Q: Take an antibody Fv and its target, the TsaE protein (tRNA threonylcarbamoyladenosine biosynthesis) from an unclassified Rickettsiales bacterium, possibly only one domain of it. The target reads: MNIINYYNIWIIYKKMKDEFKIYLPSLDVTKNFASKLAKISNKSLFISLRGKLGSGKTTFSRFFINSLSNKKIKVSSPTFPLVNIYEMSSVTIWHYDLYRLKKKSEVYALDFDIALNDIVLVEWPEIIESILPTNRIDIKFDEDKDSNLFMEIKILGNEEMKGYFGLNE
And the starting binder, heavy chain then light: VH: EVKLEESGGGLVQPGGSLKLSCAASGFTLNDYVMSWVRQTPDKRLELVAATLDLLNLIYYPDSVKGRFTISRDRAKNTLYLQMSSLKSEDTAMYYCTRLSQEGPGGFDYWGQGTLVTVSA VL: DIVMTQSQKFMSTSVGDRVTVTCKASQNVNTFLAWYQQKPGQSPKGLIYSASNRFSGVPDRFIGSGSGTDFTLTISNVQSGDLAEYFCQQLNSNPATFGAGTKLELK

Predicted starting complex, target first:
Amino acid sequence: MNIINYYNIWIIYKKMKDEFKIYLPSLDVTKNFASKLAKISNKSLFISLRGKLGSGKTTFSRFFINSLSNKKIKVSSPTFPLVNIYEMSSVTIWHYDLYRLKKKSEVYALDFDIALNDIVLVEWPEIIESILPTNRIDIKFDEDKDSNLFMEIKILGNEEMKGYFGLNE
Amino acid sequence: EVKLEESGGGLVQPGGSLKLSCAASGFTLNDYVMSWVRQTPDKRLELVAATLDLLNLIYYPDSVKGRFTISRDRAKNTLYLQMSSLKSEDTAMYYCTRLSQEGPGGFDYWGQGTLVTVSA
Amino acid sequence: DIVMTQSQKFMSTSVGDRVTVTCKASQNVNTFLAWYQQKPGQSPKGLIYSASNRFSGVPDRFIGSGSGTDFTLTISNVQSGDLAEYFCQQLNSNPATFGAGTKLELK
Repeated sequence: MNIINYYNIWIIYKKMKDEFKIYLPSLDVTKNFASKLAKISNKSLFISLRGKLGSGKTTFSRFFINSLSNKKIKVSSPTFPLVNIYEMSSVTIWHYDLYRLKKKSEVYALDFDIALNDIVLVEWPEIIESILPTNRIDIKFDEDKDSNLFMEIKILGNEEMKGYFGLNE
Repeated sequence: EVKLEESGGGLVQPGGSLKLSCAASGFTLNDYVMSWVRQTPDKRLELVAATLDLLNLIYYPDSVKGRFTISRDRAKNTLYLQMSSLKSEDTAMYYCTRLSQEGPGGFDYWGQGTLVTVSA
Repeated sequence: DIVMTQSQKFMSTSVGDRVTVTCKASQNVNTFLAWYQQKPGQSPKGLIYSASNRFSGVPDRFIGSGSGTDFTLTISNVQSGDLAEYFCQQLNSNPATFGAGTKLELK
């Protein structure tokens, strides 16, 4: 198999120095990007996931978490428990859904400060916008005017991480 | 004004090599998917190479994989196609083209093309 | 590979007429389809992107339509300058394949 042709080049668009868009004609595209992101993670990485209900945030999280597991894990939406924790052999993943959170301070009762030492996936991060770490990846699921689903990805901070995506200038 | 200008075509023997150039102006080449598309004498169009700096992406169809190499010179804002082991079926007009950033799909700008003829 | 079929190789028309060029994909390509115009002796020119959106400078009389597998390019009020070959291309999947073209001729 030729690794050069692995990604569908026609659906990936650079927007700005630290920002790009990937169209999602199939779930395989979401899976491939989530897996790539997971494989370049270390003991810590922060990812915010934005978008409408049902837009693909939990599906992305499922692909990400399972790409780091030796066995298939049932990844349930954390909508009601607000956080699910996945302990792997060398990393810990905190999967937040803050849709139902009432106040940003309540996130500390969910061990958010401790989670920042690990891998964090946050769905519906808007209520905690002011305390998001400066080194992070923002992913927004959205639709264009023709109803084509896409992810918009922004790499904030960390020049080494930007290098992994070919965004360094 | 966006412009693409190809050069480097010519007559070459089977098994030979040629390097095509595409000088881009009016935009930063590295921000776009850039492609080479050829049109054979029967007017059929085939994409033969594409590249994007983002994610270090390169694409070749099976018809040219291993024989053609796409590259770019960021300083000169120039795209290249190195062709080797040329065959008679590679005879075509070779166009440099840019993928639009407006929605998914579509090459918005094409150069005038450069003719490659592979003949004994 | 997704095969793009333009079943009409040639179409004859008159100035002022309305003509419809068709393109069928062998698999779903969503709206990831482009149309190109190539006039005699010229390079291809982008006409339509994402099935129905005109590139800048393309006259309103060029109307792209369709999704999934069945696509059309409609040219209303045909002008003599519209004598050209029209190609569709899918950009949903690798390889990004083209149709074989439809040549529009005046009667």
Where does the antibody sit?

A: Mostly on target residues Y7 to K14, with help from F20, Y23, P25, the K145 to N148 stretch, and F165 and L167 near the end. Target W10 is the hub: heavy V33, L47, A50, Y59, L99 and F107 and light L91, N94 and A96 all meet it. Numbers run sequentially along each chain. Whether a mutation strengthens, weakens or preserves binding is judged by computation, and the structures are modelled too; nothing here is measured. "The parent" means the best design so far, and each variant is compared with it.

Q: Begin with heavy G105→R in CDR-H3 and light L91→N in CDR-L3. G105's backbone hydrogen-bonds to target Y13, and L91 packs against target W10. In what direction, if any, would the pair move binding?

A: Downward, by a large predicted margin. R105 now lies against target I11 and the backbone bond to Y13 is gone, while N91 still touches W10. Heavy L54 also loses target K14 and L167. The missing backbone bond is a plausible part of the cost, but the two mutations came together. The parent stays as it was.

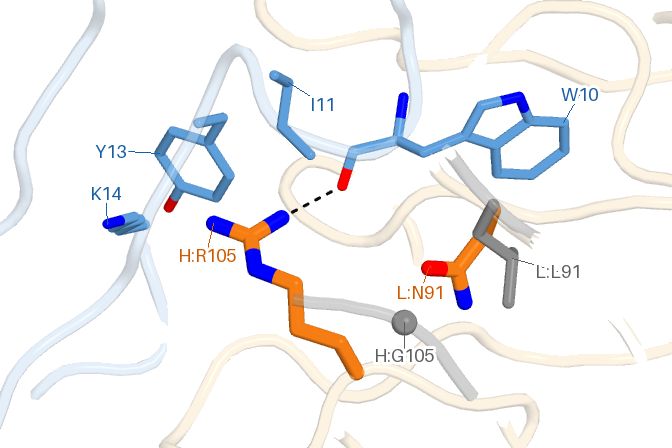
Heavy G105→R and light L91→N, new side chains orange and old ones gray, near target W10, I11, Y13 and K14 in blue, with the old binder laid onto the new pose. Here and below, any dashes link polar atoms that lie close in one sampled model; the text goes by what most predictions agree on, which may be fewer bonds.

Q: Next, heavy D31→N in CDR-H1 with light N94→L in CDR-L3. D31 forms a salt bridge with target K14, and N94's side chain hydrogen-bonds to the backbone of target Y7 and to W10. True or false: this variant would favor binding?

A: False; it is predicted to disfavor binding, and strongly. N31 only grazes target G166, L94 only grazes Y6, and the whole pose shifts, with heavy V33, A50 and L52 all losing target I9. Asparagine has no charge to pair with the lysine, which probably hurts. Neither mutation is kept.

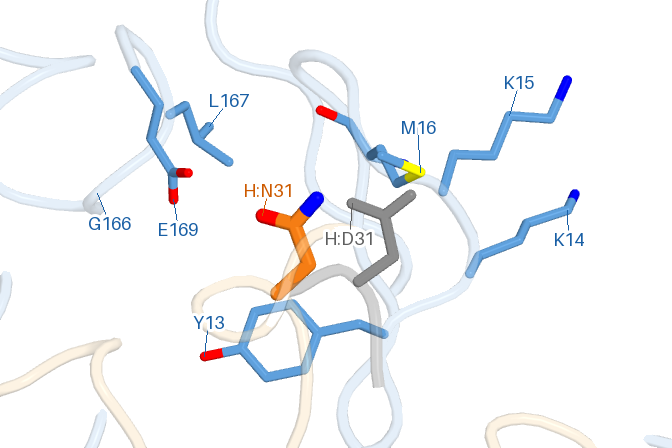
Heavy D31→N near target Y13, K14, K15, M16, G166, L167 and E169.

Q: Now heavy P104→R in CDR-H3 and light L91→F. P104 packs on target Y23 and N148; L91 is the residue on W10 again. Does this tighten or loosen the modelled complex?

A: It loosens it, by a wide margin. R104 finds no lasting contact on the target, though F91 still packs on W10. The pose moves, and heavy L55 loses its backbone-to-backbone hydrogen bond with target F165. A likely factor is that a long, charged arginine is a poor stand-in for a compact, nonpolar proline. The parent is unchanged.

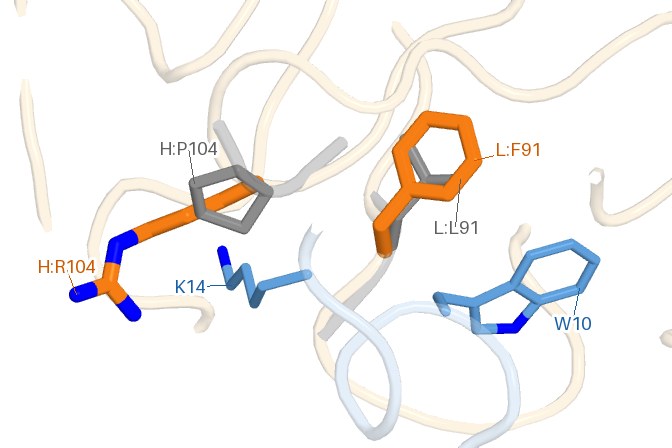
Heavy P104→R and light L91→F near target W10 and K14, with the old binder laid onto the new pose.

Q: Imagine a binder differing from the parent only by heavy L52→Y and I58→V, both in CDR-H2. L52 packs on target I9 and I12, and I58 on target I4. How would its affinity compare?

A: Lower, according to the prediction, though not drastically. Y52 keeps I9 and its side chain gains a hydrogen bond to the backbone of K14, but it gives up I12. V58 no longer reaches I4, perhaps because valine is smaller than isoleucine. Elsewhere, D31 loses its salt bridge with K14, and L54 loses I12 and F20. The parent stands.

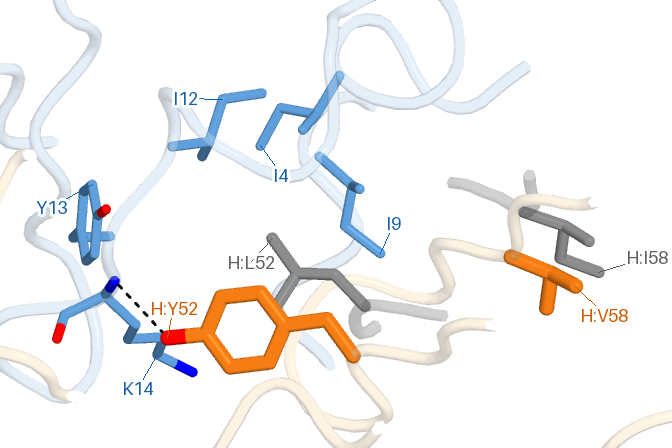
Heavy L52→Y and I58→V near target I4, I9, I12, Y13 and K14.

Q: Then heavy Y59→E in CDR-H2 with light N92→R in CDR-L3. Y59 packs on target N5 and W10, while N92's backbone hydrogen-bonds to target N8. Does this variant bind less well than the parent?

A: No, about as well, by the model's estimate. E59 moves to I9, and contacts from heavy I58 and Y60 to I4 and N5 disappear. R92 keeps the bond to N8 and adds packing on target P25. That bond comes from the backbone, so it can survive a change of side chain. With no predicted gain, neither mutation is carried forward.

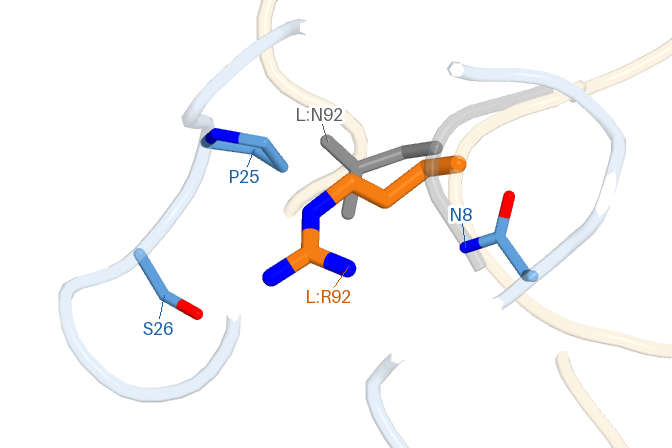
Light N92→R near target N8, P25 and S26.

Q: Heavy V33→T in CDR-H1 and L57→I in CDR-H2 come next. V33 packs on target I9 and W10, L57 on Y7 and I9. Weaker or stronger?

A: Stronger, the prediction says. Yet T33 keeps only I9, and I57 touches the same two residues as before. Heavy L55 gains Y7, while Y59 loses W10. These contacts don't explain the gain, and nothing shows which mutation matters. Both are carried forward, so the parent now has T33 and I57.

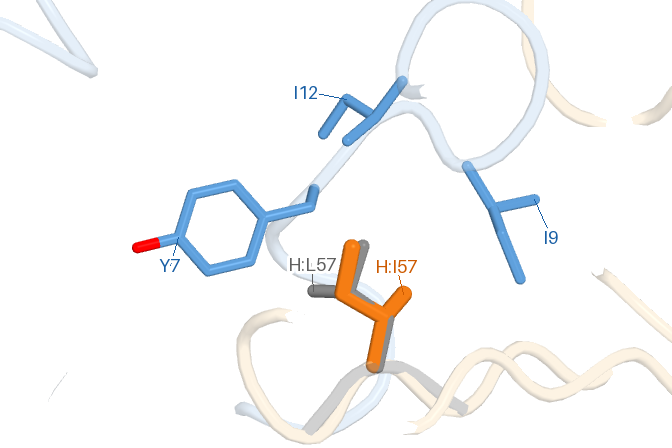
Heavy L57→I near target Y7, I9 and I12.

Q: On that new parent, put heavy S35→F in CDR-H1, heavy G105→Y and light N94→L. S35 just brushes target W10, G105's backbone bonds to Y13, and N94's side chain bonds to W10 and the Y7 backbone. Which way does binding move, if at all?

A: Downward, and far, in the computed ranking. F35 and L94 both pack on W10 and Y105 packs on Y23, but the hydrogen bonds from 94 and 105 are gone. The pose shifts: T33 and A50 lose I9, and L47 loses W10. Putting a bulky phenylalanine where a small serine sat may well disturb those neighbours. None of the three is kept.

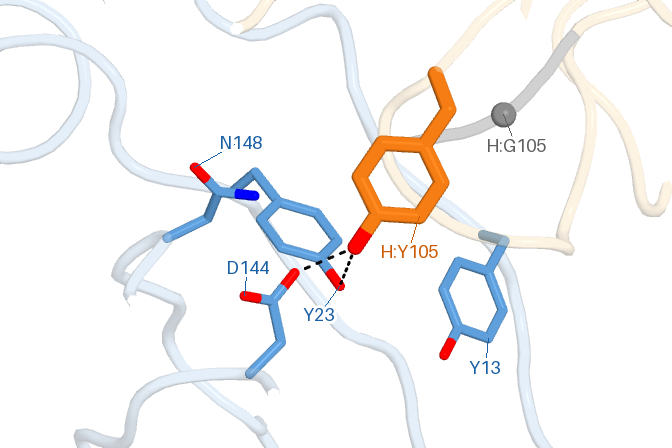
Heavy G105→Y near target Y13, Y23, D144 and N148.

Q: Consider heavy A50→K and L52→W, both in CDR-H2. A50 packs on target I9 and W10; L52 packs on I9 and I12. True or false: this variant would favor binding?

A: False; a large loss is predicted. The model gives no trustworthy placement for the variant, so its new contacts can't be described. Both replacements are much larger than the originals, and may simply not fit against this part of the target. The parent remains.

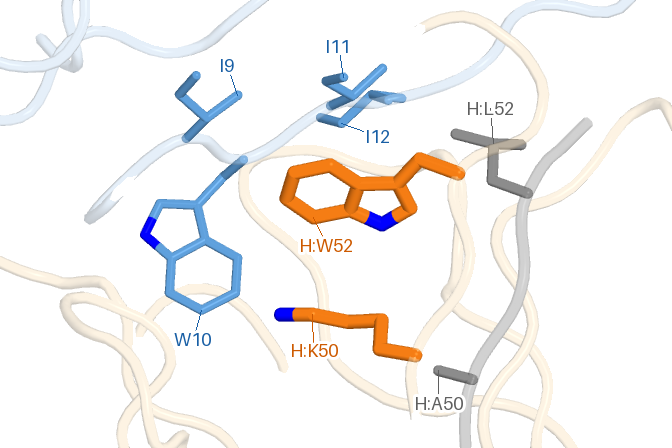
Heavy A50→K and L52→W near target I9, W10, I11 and I12.

Q: What about heavy I58→L, Q101→E and P104→Y? I58 packs on target I4, Q101's side chain hydrogen-bonds to the backbone of K14, and P104 packs on Y23 and N148. Tighter or looser?

A: Much looser in the model. L58 keeps I4 and even adds a backbone-to-backbone bond with target N5, and Y104 keeps both of its partners. E101, however, only skims Y13 and K15. Losing Q101's hydrogen bond is the clearest visible cost, though three mutations share the result. The parent is unchanged.

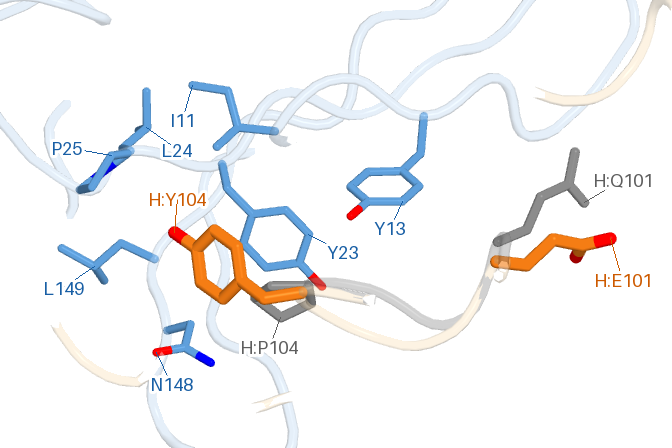
Heavy Q101→E and P104→Y near target I11, Y13, Y23, L24, P25, N148 and L149.

Q: Suppose only heavy S100→V and G103→W, both in CDR-H3, separate a binder from the parent. S100 lies at the edge of target Y13, and G103's backbone hydrogen-bonds to Y23. How would its affinity compare?

A: Much lower, as predicted. V100 stays at the edge of Y13. W103 packs on I11, Y13, Y23 and N148 but loses the backbone bond, and heavy A50, I57 and I58 each drop a target contact. A large tryptophan in place of glycine probably crowds the loop, so more contact at one position doesn't ensure a better whole. Neither is kept.

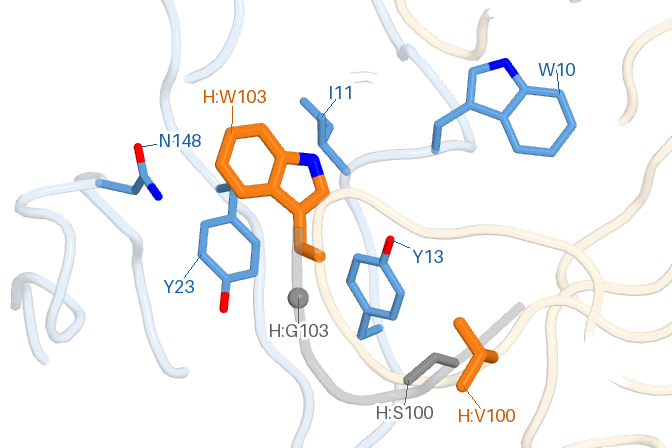
Heavy S100→V and G103→W near target W10, I11, Y13, Y23 and N148.

Q: Heavy Y59→L and G105→P follow. Y59 now packs on target N5 alone, and G105's backbone still bonds to Y13. Does this variant bind less well than the parent?

A: Yes, less well, by prediction. L59 turns to W10, while P105 merely skirts W10 and Y13 without the backbone bond. Heavy Y60 also loses I4 and its backbone bond to N5. Losing the bond at 105 again accompanies a weaker prediction, though Y59→L may contribute. The parent stays.

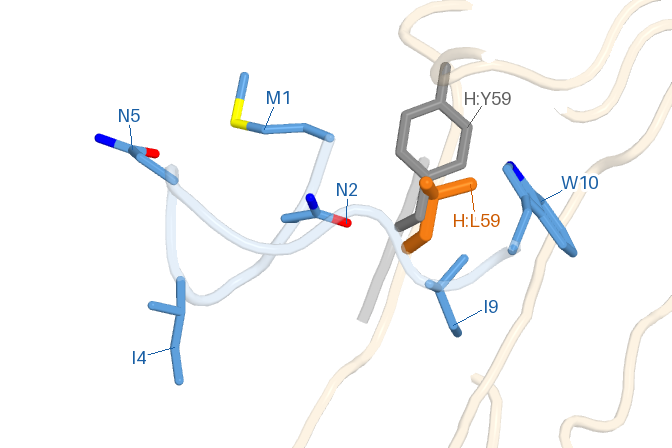
Heavy Y59→L near target M1, N2, I4, N5, I9 and W10.

Q: Heavy S35→H, paired with light S50→P in CDR-L2. S35 is at the fringe of target W10, and S50 at the fringe of D146. Weaker or stronger?

A: Far weaker, in the model's judgment. There is no reliable pose, so no new contacts can be read. Histidine is bulkier than serine, which may be a problem at 35, but S50→P can't be cleared of blame. Neither is carried forward.

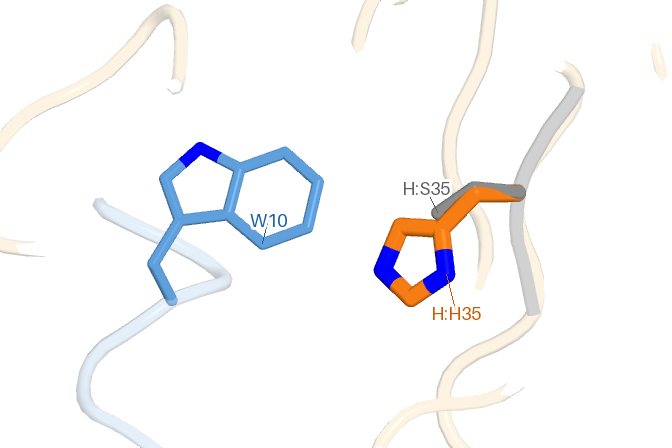
Heavy S35→H near target W10, with the variant laid onto the earlier design's pose.

Q: Try heavy A50→S and L54→S in CDR-H2 with light N94→F. A50 packs on target I9 and W10, L54 on K14, F20 and L167, and N94 bonds to W10 and the Y7 backbone. Where does binding go?

A: Downward, the prediction says, by a clear but not extreme step. S50 keeps both partners. S54 keeps only K14, and F94 swaps its hydrogen bonds for packing on N8, I9 and W10. Heavy L55 also loses its backbone bond with F165. Serine is probably too small and polar to replace leucine beside F20 and L167. The parent holds.

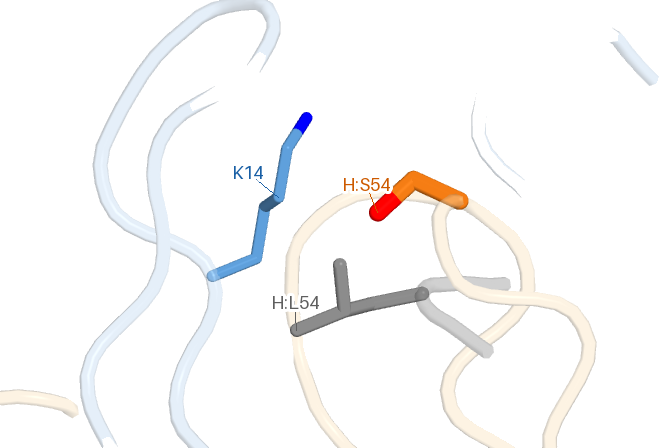
Heavy L54→S near target K14, with the old binder laid onto the new pose.

Q: Now heavy D53→V and I57→L in CDR-H2 with light S52→R in CDR-L2. D53 grazes target G166, I57 packs on Y7 and I9, and S52 grazes D146. True or false: binding is favored?

A: True, as far as the model can tell. V53 packs on G166 and E169, L57 keeps I9 but not Y7, and R52 forms a salt bridge with D146. There are losses too, including N94's bond to the Y7 backbone. Pairing opposite charges at D146 is a likely help, but the three aren't separated. All are carried forward: the parent now has T33, V53 and the original L57 in the heavy chain, and R52 in the light.

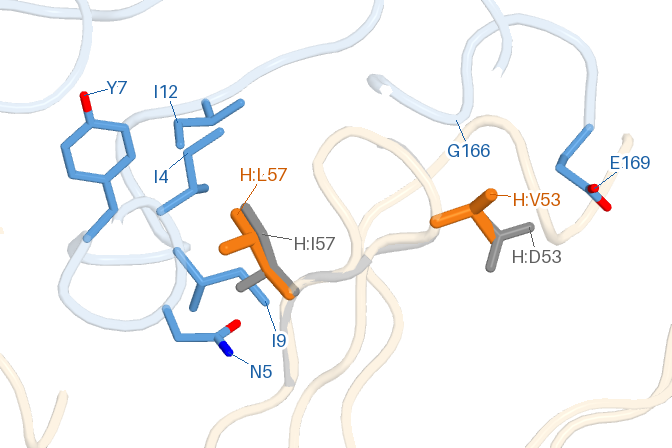
Heavy D53→V and I57→L near target I4, N5, Y7, I9, I12, G166 and E169.

Q: Then reverse two of the changes: heavy T33→V and light R52→S. T33 packs on target I9, and R52 holds the salt bridge with D146. Does the complex tighten or loosen?

A: It loosens greatly in the model. V33 regains W10 alongside I9, but S52 has no steady contact. Heavy L52 loses I9, V53 loses E169 and L54 loses I12. The broken salt bridge is a reasonable suspect, though the share owed to T33→V is unknown. T33 and R52 stay.

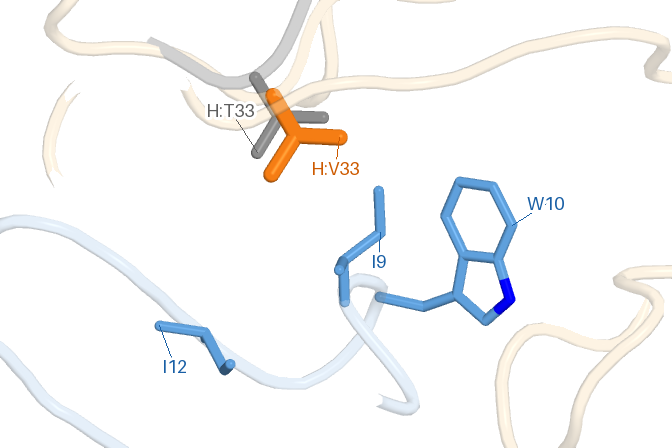
Heavy T33→V near target I9, W10 and I12.

Q: Picture the parent with heavy L57→F and G105→W plus light Y49→W, a framework position. L57 packs on target I9, G105's backbone bonds to Y13, and Y49 skims K145. How would the affinity compare?

A: Roughly the same, by prediction. F57 spreads over I4, Y7, I9 and I12. W105 keeps the backbone bond, packs on W10, Y23 and N148, and adds a side-chain bond to the W10 backbone. W49 still just skims K145. Against that, light T31 loses its bond to N148, and F32 loses I11 and N148. Gains and losses may cancel. The parent is kept.

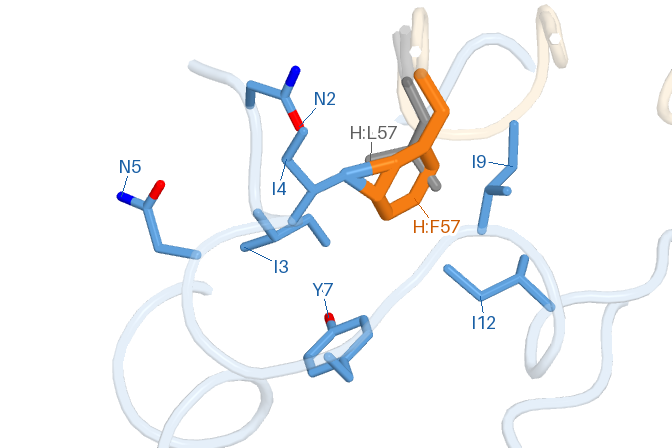
Heavy L57→F near target N2, I3, I4, N5, Y7, I9 and I12.

Q: And heavy S35→K and V53→R with light F32→S in CDR-L1? S35 brushes target W10, V53 packs on G166 and E169, and F32 packs on I11, P25 and N148. Does it bind less well?

A: Yes, much less well, the model predicts. K35 packs on W10, R53 only skims F165, G166 and E169, and S32 touches nothing steadily. A small, polar serine can't replace the broad aromatic face of F32, which likely matters here. The parent is unchanged.

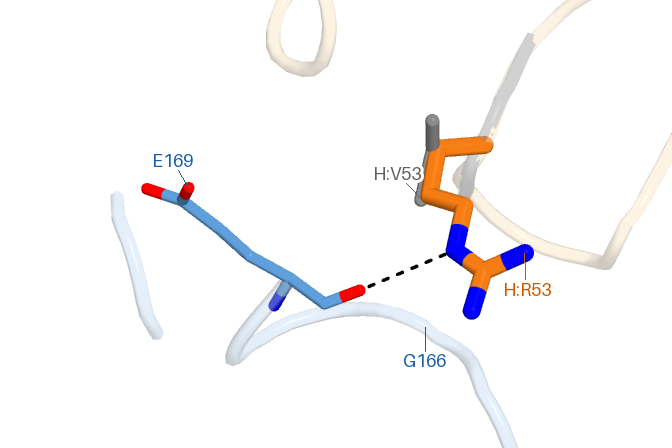
Heavy V53→R near target G166 and E169.

Q: Which design comes out best overall?

A: The one with heavy V33→T and D53→V and light S52→R, predicted to bind better than the start. Its sequence, heavy chain then light: VH: EVKLEESGGGLVQPGGSLKLSCAASGFTLNDYTMSWVRQTPDKRLELVAATLVLLNLIYYPDSVKGRFTISRDRAKNTLYLQMSSLKSEDTAMYYCTRLSQEGPGGFDYWGQGTLVTVSA VL: DIVMTQSQKFMSTSVGDRVTVTCKASQNVNTFLAWYQQKPGQSPKGLIYSARNRFSGVPDRFIGSGSGTDFTLTISNVQSGDLAEYFCQQLNSNPATFGAGTKLELK

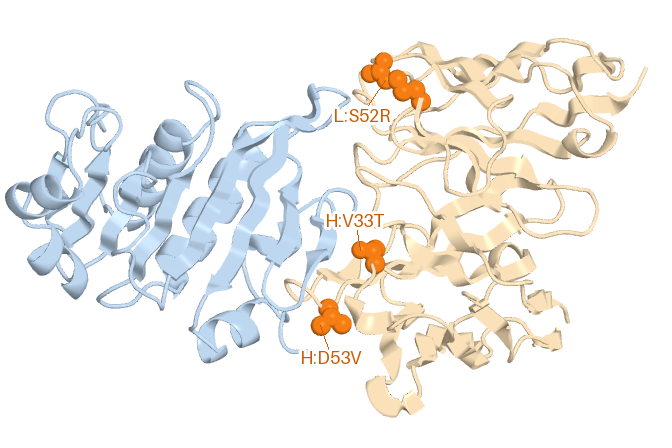
The whole final complex, target pale blue and binder pale orange, with the side chains that differ from the start as orange spheres.

Q: So what does this target want from a binder?

A: The predictions favor a snug, nonpolar pocket around target W10, built from heavy L47, A50, L99 and F107 and light L91 and A96. Keep 50 small and 52 leucine, and leave heavy S35 small: phenylalanine, histidine and lysine there all came with large predicted losses. Heavy L54 and light F32 should stay large and nonpolar.

Around that core, polar partners count. Keep heavy D31 for K14, Q101 for the K14 backbone, light N94 for W10, and light R52 for D146. At heavy 105, variants that lost the backbone bond to Y13 ranked lower, while the tryptophan variant that kept it held level. Proline at heavy 104 and glycine at 103 are also best left alone.

Some places are more forgiving. Heavy 57 appears as leucine, isoleucine or phenylalanine without a predicted loss, and light 92 accepts arginine. Threonine at heavy 33 and valine at 53 look favorable, for less certain reasons.

Avoid oversized side chains in tight spots, and avoid trading a hydrogen bond or salt bridge for looser contact. Every variant combined mutations, so these are leanings for single positions, not proof.